Student: The target is an ArnR1-like winged helix-turn-helix domain-containing protein from Bacteriophage sp., with this sequence: MNTIDRKFQIKLLKEMLKVYPHEYVNYPTSSTPISRELLSNLEDLVSRGFIEIRTHEGDEGRIDAIMTNITEEGRKFLATLSD

The starting antibody Fv, numbered sequentially along its heavy (H:) and light (L:) chains, is: VH: EVQLQQSGPELVKPGASVKISCKTSGYTFTKYTMYWVKQSLGKSLEWIGGNFPLLGTTTYKQFFKGKATLTVDKSSSTAYMELRSLTSEDSAVYYCARYGTAPYVGIDFWGQGTSVTVSS VL: DIVMTQSQKFMSTSVGDRVSVTCKSSQNIENYLAWYQQKPGQSPKALIYSATNRYSGVPDHFTGSGSGTDFTLTISNVQSADLAEYFCQQSDDYPLTFGGGTKLEIK

Structure prediction before any mutation:
Amino acid sequence: MNTIDRKFQIKLLKEMLKVYPHEYVNYPTSSTPISRELLSNLEDLVSRGFIEIRTHEGDEGRIDAIMTNITEEGRKFLATLSD
Amino acid sequence: EVQLQQSGPELVKPGASVKISCKTSGYTFTKYTMYWVKQSLGKSLEWIGGNFPLLGTTTYKQFFKGKATLTVDKSSSTAYMELRSLTSEDSAVYYCARYGTAPYVGIDFWGQGTSVTVSS
Amino acid sequence: DIVMTQSQKFMSTSVGDRVSVTCKSSQNIENYLAWYQQKPGQSPKALIYSATNRYSGVPDHFTGSGSGTDFTLTISNVQSADLAEYFCQQSDDYPLTFGGGTKLEIK
């Protein structure tokens, strides 16, 4: 099991909220590659219903962009954290 | 219209391996996590792990990491579970089970089950 | 691992009764709880997600309630078709875990 990091997830959700209702786009770069840590945390967020997700595949089926959108449940979750 | 069609029953000897298929139809295969669940006689349901084909990720319950191998074939919309080094403890019905997406989060469809019997 | 406990393994009832199947988690799982029905010889069928919400096509005499650690599936006006085993399952943390099941028998 790859590590689930709640602080990282909250950071991701906050970034998605900044562009809501538009999709947030993750592009791999040499300095910010799509990591297993990112994928594991995105999967957990999907499983909780906090985000919707789709991908764009480039050559040979490699993921070259991940698009996410925070859901109502994800926004409610973030609201519980504003202390 | 969502269907999860599993391969047929297996009767095998101890030490063998078996590969169970779960062919899906009626939905976009890559958008949903596929879980595998074990149901032994006299025991409850036990989560084995799963694949999220969209992201190419795989998760396992720790106990099953050497016992089970979970794979997917996106071109045929099929999930697979291979069980190795079978013992009588592996005799069970195995299910593939689709995990829903927002807002309907939870296992929403189950395969019909594949009976695996390990006879000594 | 989060332990899910269904303290009643068997429950007997009569058609028309109201029964409650309980499920308790070993830690707070908020509302990350589902209920499944498994009729004899069949695969499980989804009933409830997020502790209280019925899946489409699930009869409204099934009601999920509770949050945190104590959860209940209530079956009102029990029918012969409700003869089944009922399982709760948490999805708050890995590994996902199921309750031991409650077999509902009809006298």

Tutor: All structures and binding effects here come from computer prediction, not from experiment.

Student: The first variant combines H:Phe52Trp and L:Asp92Gly. What do the original residues touch?

Tutor: H:Phe52 in CDR-H2 rests against the target's Glu43, while L:Asp92 in CDR-L3 makes a salt bridge and a backbone hydrogen bond with Arg48. The variant is predicted to bind far worse, with no reliable placement on the target. Glycine cannot form the salt bridge and tryptophan may be too bulky, but their effects are inseparable here.

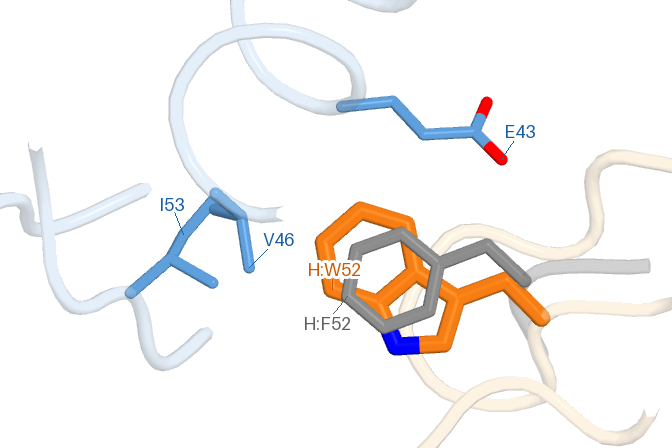
H:Phe52Trp near Glu43, Val46 and Ile53, with the old side chain gray, the new one orange and target residues blue. In every panel, a dashed line is a polar contact in that particular model; the description keeps to bonds found in a majority of the models.

Student: What about L:Asp92Leu alone, at that Arg48 contact?

Tutor: It is a poorer predicted binder than the starting reference. The backbone hydrogen bond survives but the salt bridge goes, suggesting that the negative charge matters.

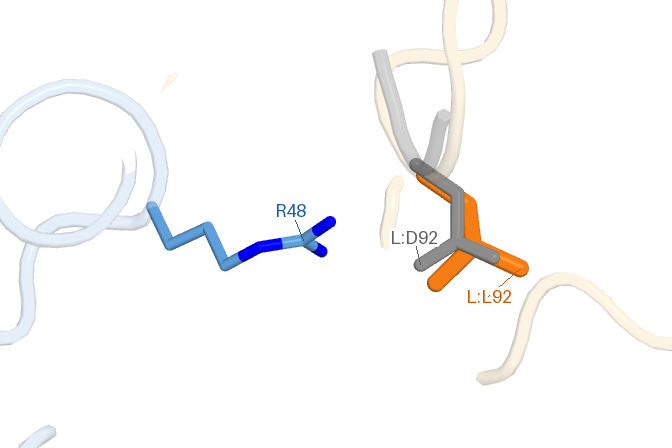
L:Asp92Leu beside the target's Arg48.

Student: Next come H:Phe52His, H:Ala102Met and L:Tyr32His, at residues touching Glu43, Gly49 and Arg48, respectively.

Tutor: This variant falls far behind in the prediction. Its position is too uncertain to read contacts from, so no single edit can be blamed.

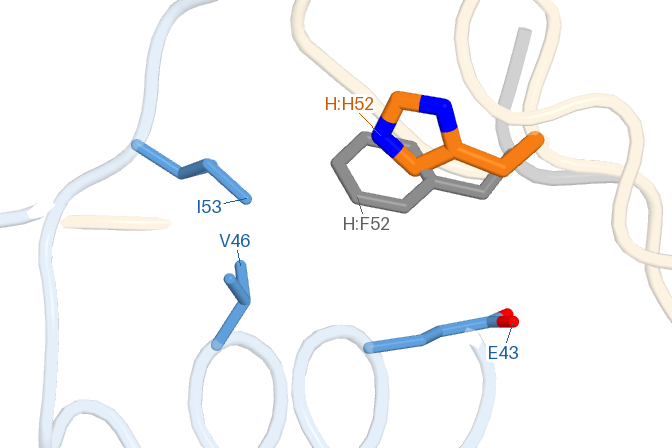
H:Phe52His overlaid on the reference pose, near Glu43, Val46 and Ile53.

Student: And H:Leu55Val with H:Tyr99His?

Tutor: H:Leu55 in CDR-H2 lies against Leu39, Glu43 and Ile53. H:Tyr99 in CDR-H3 touches Ser47 and hydrogen bonds to its backbone. The pair is predicted to be deleterious. Histidine preserves the Ser47 interactions and H:Val105 gains contact with Arg48, but the shorter H:Val55 reaches only Leu39, which may explain the loss.

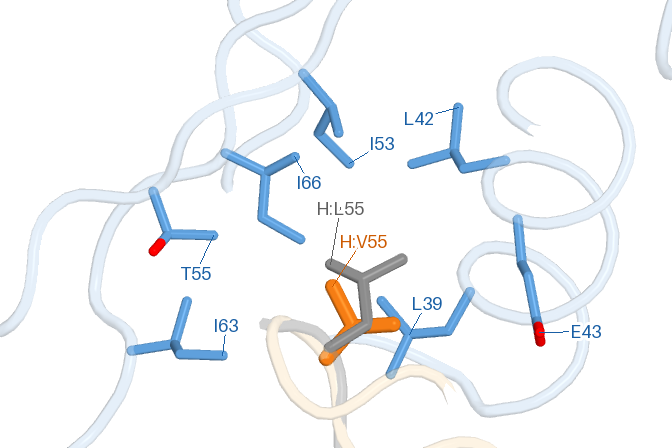
H:Leu55Val among target residues including Leu39, Glu43 and Ile53.

Student: H:Thr33 in CDR-H1 only grazes Glu43. What does H:Thr33Ile do?

Tutor: It is predicted to be beneficial and becomes the reference. Isoleucine settles against Glu43, and H:Val105 meets Arg48. The larger nonpolar side chain probably fills spare room, since even a glutamate offers carbon atoms to pack against.

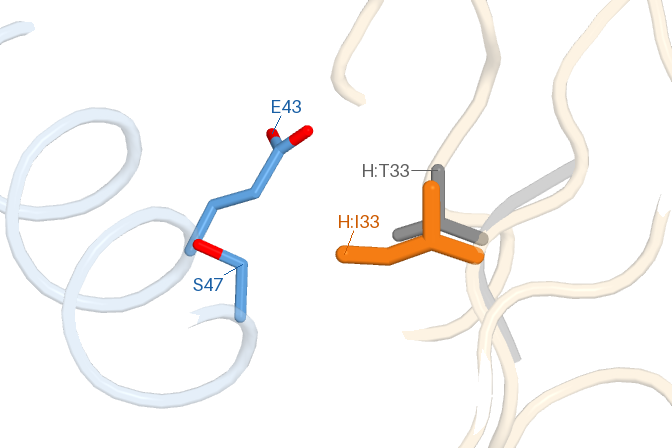
H:Thr33Ile near Glu43 and Ser47.

Student: From there, how about H:Ile33Asn, H:Phe52Met and L:Tyr32Trp?

Tutor: In this reference, H:Ile33 touches Glu43, H:Phe52 spans Glu43, Val46 and Ile53, and L:Tyr32 in CDR-L1 leans on Arg48. The variant is a much poorer predicted binder. Asparagine hardly reaches Glu43, methionine misses Ile53, and H:Leu55 loses Glu43. Tryptophan adds Phe50 to its Arg48 contact, but looser heavy-chain packing seems to outweigh that.

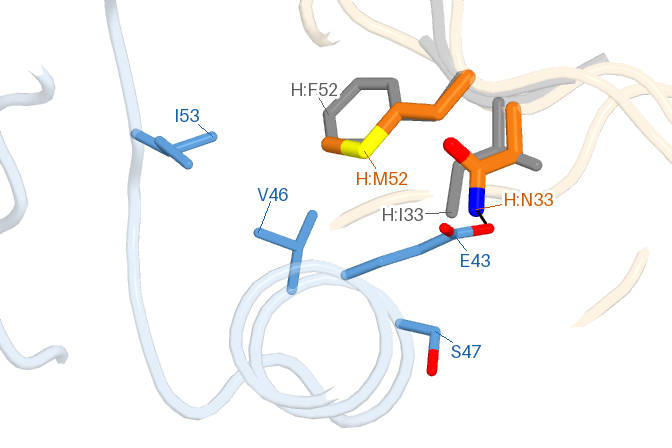
H:Phe52Met and H:Ile33Asn near Glu43, Val46, Ser47 and Ile53.

Student: What happens with H:Ile33Phe, H:Thr57Leu and L:Asp92Leu?

Tutor: Besides the Glu43 packing and Arg48 salt bridge already described, this involves H:Thr57 in CDR-H2, which touches Leu39 and hydrogen bonds to Glu43. The combination is predicted to bind worse. Phenylalanine extends to Val46 and Ser47, and H:Leu57 lies against Leu39 and Glu43, but the threonine's hydrogen bond and the salt bridge disappear. The added packing apparently cannot replace them.

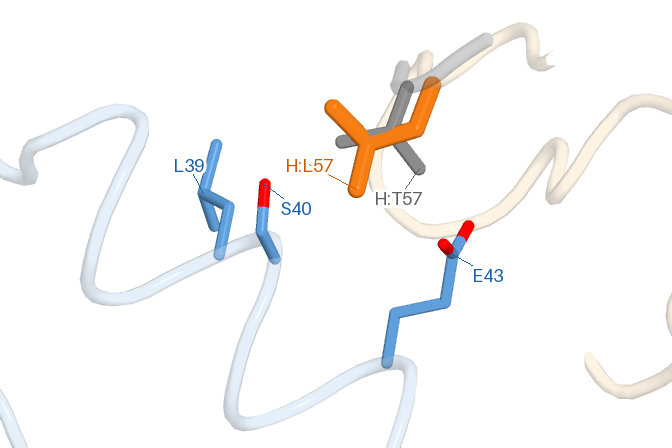
H:Thr57Leu near Leu39, Ser40 and Glu43.

Student: Take H:Phe52Asp alone, replacing the ring that covers Glu43, Val46 and Ile53.

Tutor: The edit is predicted to be strongly deleterious, and no dependable pose emerges. Aspartate would remove hydrophobic packing and put a negative charge beside Glu43, both plausible causes.

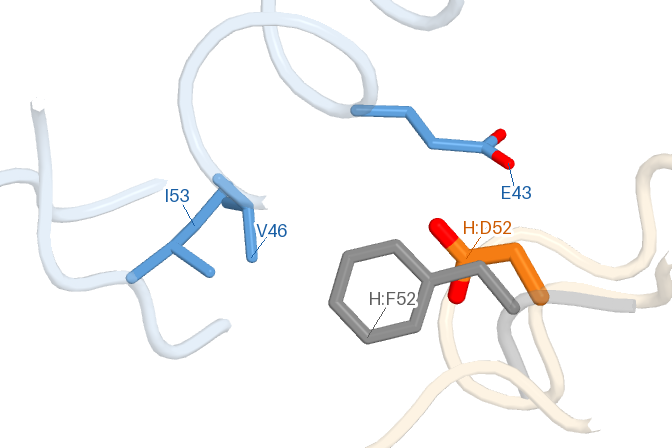
H:Phe52Asp overlaid on the reference pose, near Glu43, Val46 and Ile53.

Student: And H:Ile33Tyr with L:Asp92Lys, at residues contacting Glu43 and Arg48?

Tutor: They come out far behind in the prediction, without a trustworthy pose. Lysine may repel Arg48 where aspartate attracted it, and tyrosine's share of the effect is unknown.

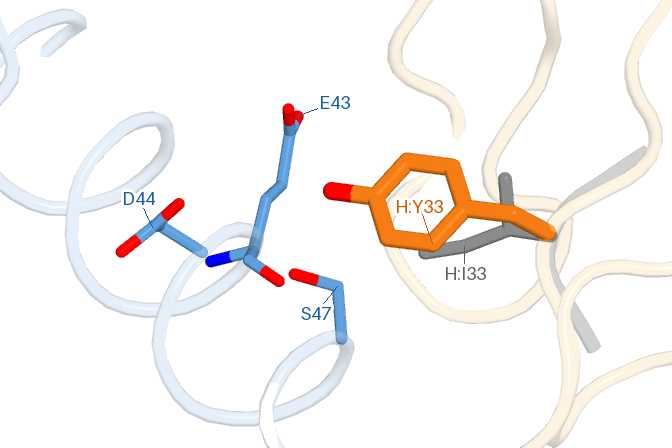
H:Ile33Tyr near Glu43, Asp44 and Ser47.

Student: The next variant has H:Thr58Val, H:Gly106Val and L:Tyr94Arg.

Tutor: Neither heavy-chain residue has a lasting target contact, while L:Tyr94 in CDR-L3 touches Ile4. The variant is a better predicted binder, so all three edits enter the reference. Arginine forms salt bridges with Glu43 and Asp44, and neither valine engages the target. Meanwhile, H:Tyr99 loses its hydrogen bond to Ser47, and L:Tyr32 shifts from Arg48 to Phe50. Charge pairing is the likeliest benefit, though the valines could contribute indirectly.

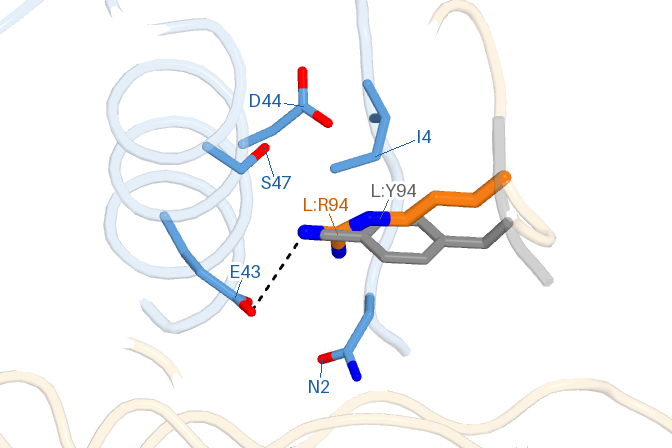
L:Tyr94Arg near Asn2, Ile4, Glu43, Asp44 and Ser47.

Student: What about L:Ser91Asn and L:Leu96Phe in CDR-L3? The serine just brushes Arg48, and the leucine has no persistent target contact.

Tutor: Together they come out ahead in the prediction and are carried forward. Neither new residue holds a contact with the target, but H:Tyr99 regains its Ser47 hydrogen bond and L:Tyr32 returns from Phe50 to Arg48. The edits may help by positioning neighboring loops.

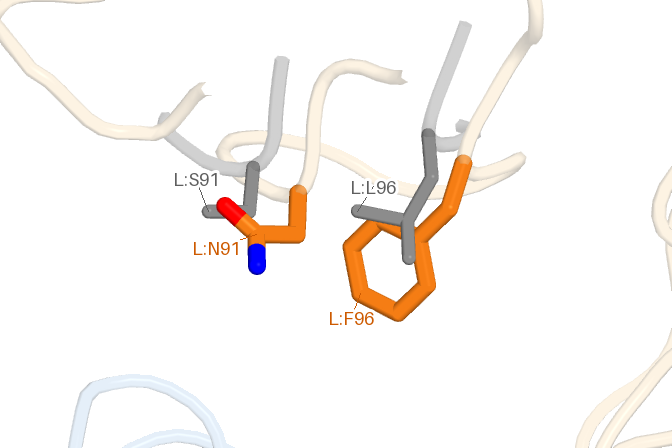
L:Ser91Asn and L:Leu96Phe, with no target residue close enough to draw.

Student: H:Thr57 still touches Leu39 and hydrogen bonds to Glu43. How does H:Thr57Ala fare?

Tutor: It is predicted to bind much worse. Alanine loses Leu39 and the hydrogen bond, barely reaching Glu43, and H:Leu55 loses Glu43 too. Threonine appears to supply both a well-placed hydroxyl and useful packing.

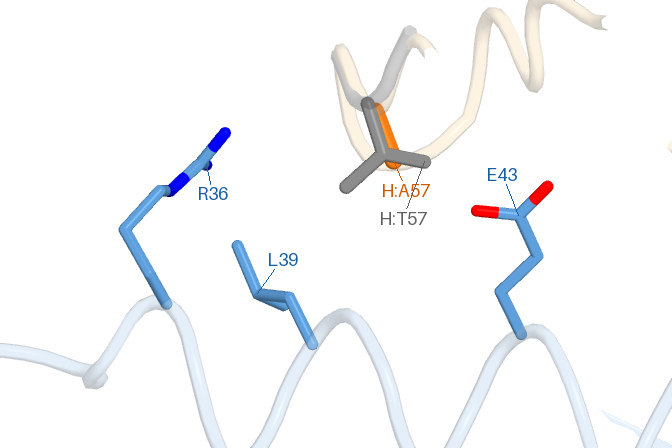
H:Thr57Ala near Arg36, Leu39 and Glu43.

Student: Consider H:Ile33Val, H:Leu54Phe and H:Thr57Ile together.

Tutor: H:Ile33 now touches Glu43 and Ser47, H:Leu54 in CDR-H2 lies along the target strand at Ile53, Arg54 and Thr55, and H:Thr57 bonds to Glu43. The combination is predicted to be highly deleterious, with no convincing pose. Losing the threonine hydroxyl may contribute, but so may the size changes at the other positions.

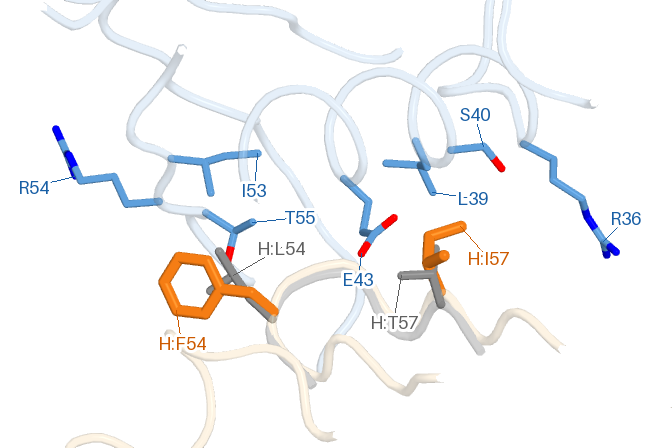
H:Leu54Phe and H:Thr57Ile near target residues including Leu39, Glu43, Ile53, Arg54 and Thr55.

Student: And H:Leu54Ile, H:Thr57Val and L:Arg94Thr? Those residues currently provide the strand packing, the Glu43 hydrogen bond and the salt bridges to Glu43 and Asp44.

Tutor: That variant comes out behind in the prediction. Isoleucine keeps Arg54 and Thr55 but misses Ile53, valine touches Leu39 and Glu43 without hydrogen bonding, and L:Thr94 makes no stable contact. Any of these losses could matter.

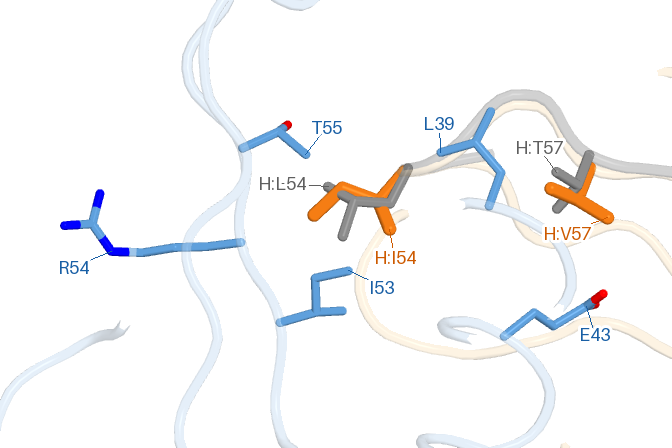
H:Leu54Ile and H:Thr57Val near Leu39, Glu43, Ile53, Arg54 and Thr55.

Student: What of H:Phe52Tyr with H:Leu54Tyr, where both original residues touch Ile53 and its surroundings?

Tutor: The result is a far poorer predicted binder. H:Tyr52 keeps Glu43 and Val46 but loses Ile53, while H:Tyr54 keeps Ile53 and Arg54 but loses Thr55. The larger, more polar side chains probably fit this surface less well.

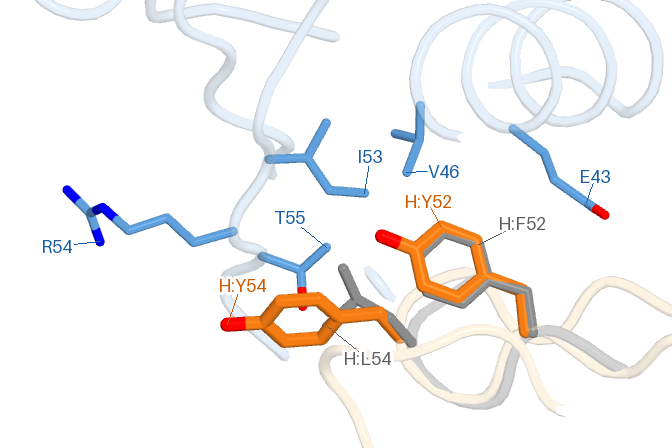
H:Leu54Tyr and H:Phe52Tyr near Glu43, Val46, Ile53, Arg54 and Thr55.

Student: How about H:Ile33His, H:Thr57Glu and H:Tyr99Thr, at residues that hold Leu39, Glu43 and Ser47 between them?

Tutor: This variant is predicted to bind far worse. Histidine hydrogen bonds to Glu43's side chain and backbone and also touches Val46 and Ser47. Glutamate lies against Leu39 and Glu43 and hydrogen bonds to Ser40 instead of Glu43, while H:Thr99 loses hold of Ser47. That loss and a like charge beside Glu43 may outweigh the new bonds.

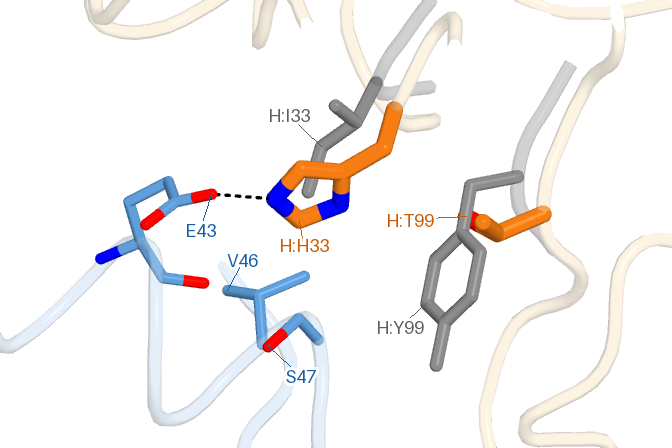
H:Ile33His and H:Tyr99Thr near Glu43, Val46 and Ser47.

Student: Which design is best overall?

Tutor: The one carrying H:Thr33Ile, H:Thr58Val, H:Gly106Val, L:Ser91Asn, L:Tyr94Arg and L:Leu96Phe. It is predicted to bind far better than the start, with a confidently modelled interface. Its sequence is: VH: EVQLQQSGPELVKPGASVKISCKTSGYTFTKYIMYWVKQSLGKSLEWIGGNFPLLGTVTYKQFFKGKATLTVDKSSSTAYMELRSLTSEDSAVYYCARYGTAPYVVIDFWGQGTSVTVSS VL: DIVMTQSQKFMSTSVGDRVSVTCKSSQNIENYLAWYQQKPGQSPKALIYSATNRYSGVPDHFTGSGSGTDFTLTISNVQSADLAEYFCQQNDDRPFTFGGGTKLEIK

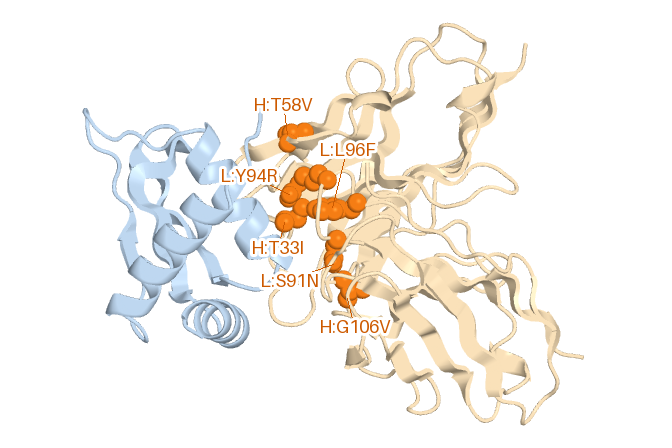
The final complex, with the target pale blue, the binder pale orange and side chains that differ from the start as orange spheres.

Student: So what does this target want from a binder?

Tutor: The predictions favor surrounding Glu43 with complementary side chains: nonpolar packing from H:Ile33, H:Phe52 and H:Leu55, a hydrogen bond from H:Thr57, and a positive charge from L:Arg94, which also pairs with Asp44. H:Phe52, H:Leu54 and H:Leu55 together cover Leu39, Val46 and the strand at Ile53.

Arg48 favors a negative partner at L:Asp92, with L:Tyr32 and H:Val105 packed alongside. H:Tyr99 hydrogen bonds to Ser47's backbone, H:Ala102 touches Gly49, and the framework residue H:Lys74 pairs with Glu57. Residues without direct contacts, such as L:Asn91 and L:Phe96, may support this arrangement.

The clearest things to avoid, each deleterious on its own in the predictions, are aspartate at H:52, alanine at H:57 and trading the charge at L:92 for leucine. Combined edits also caution against bulkier rings at H:52 and H:54, a shorter side chain at H:55, and giving up established polar bonds for extra packing.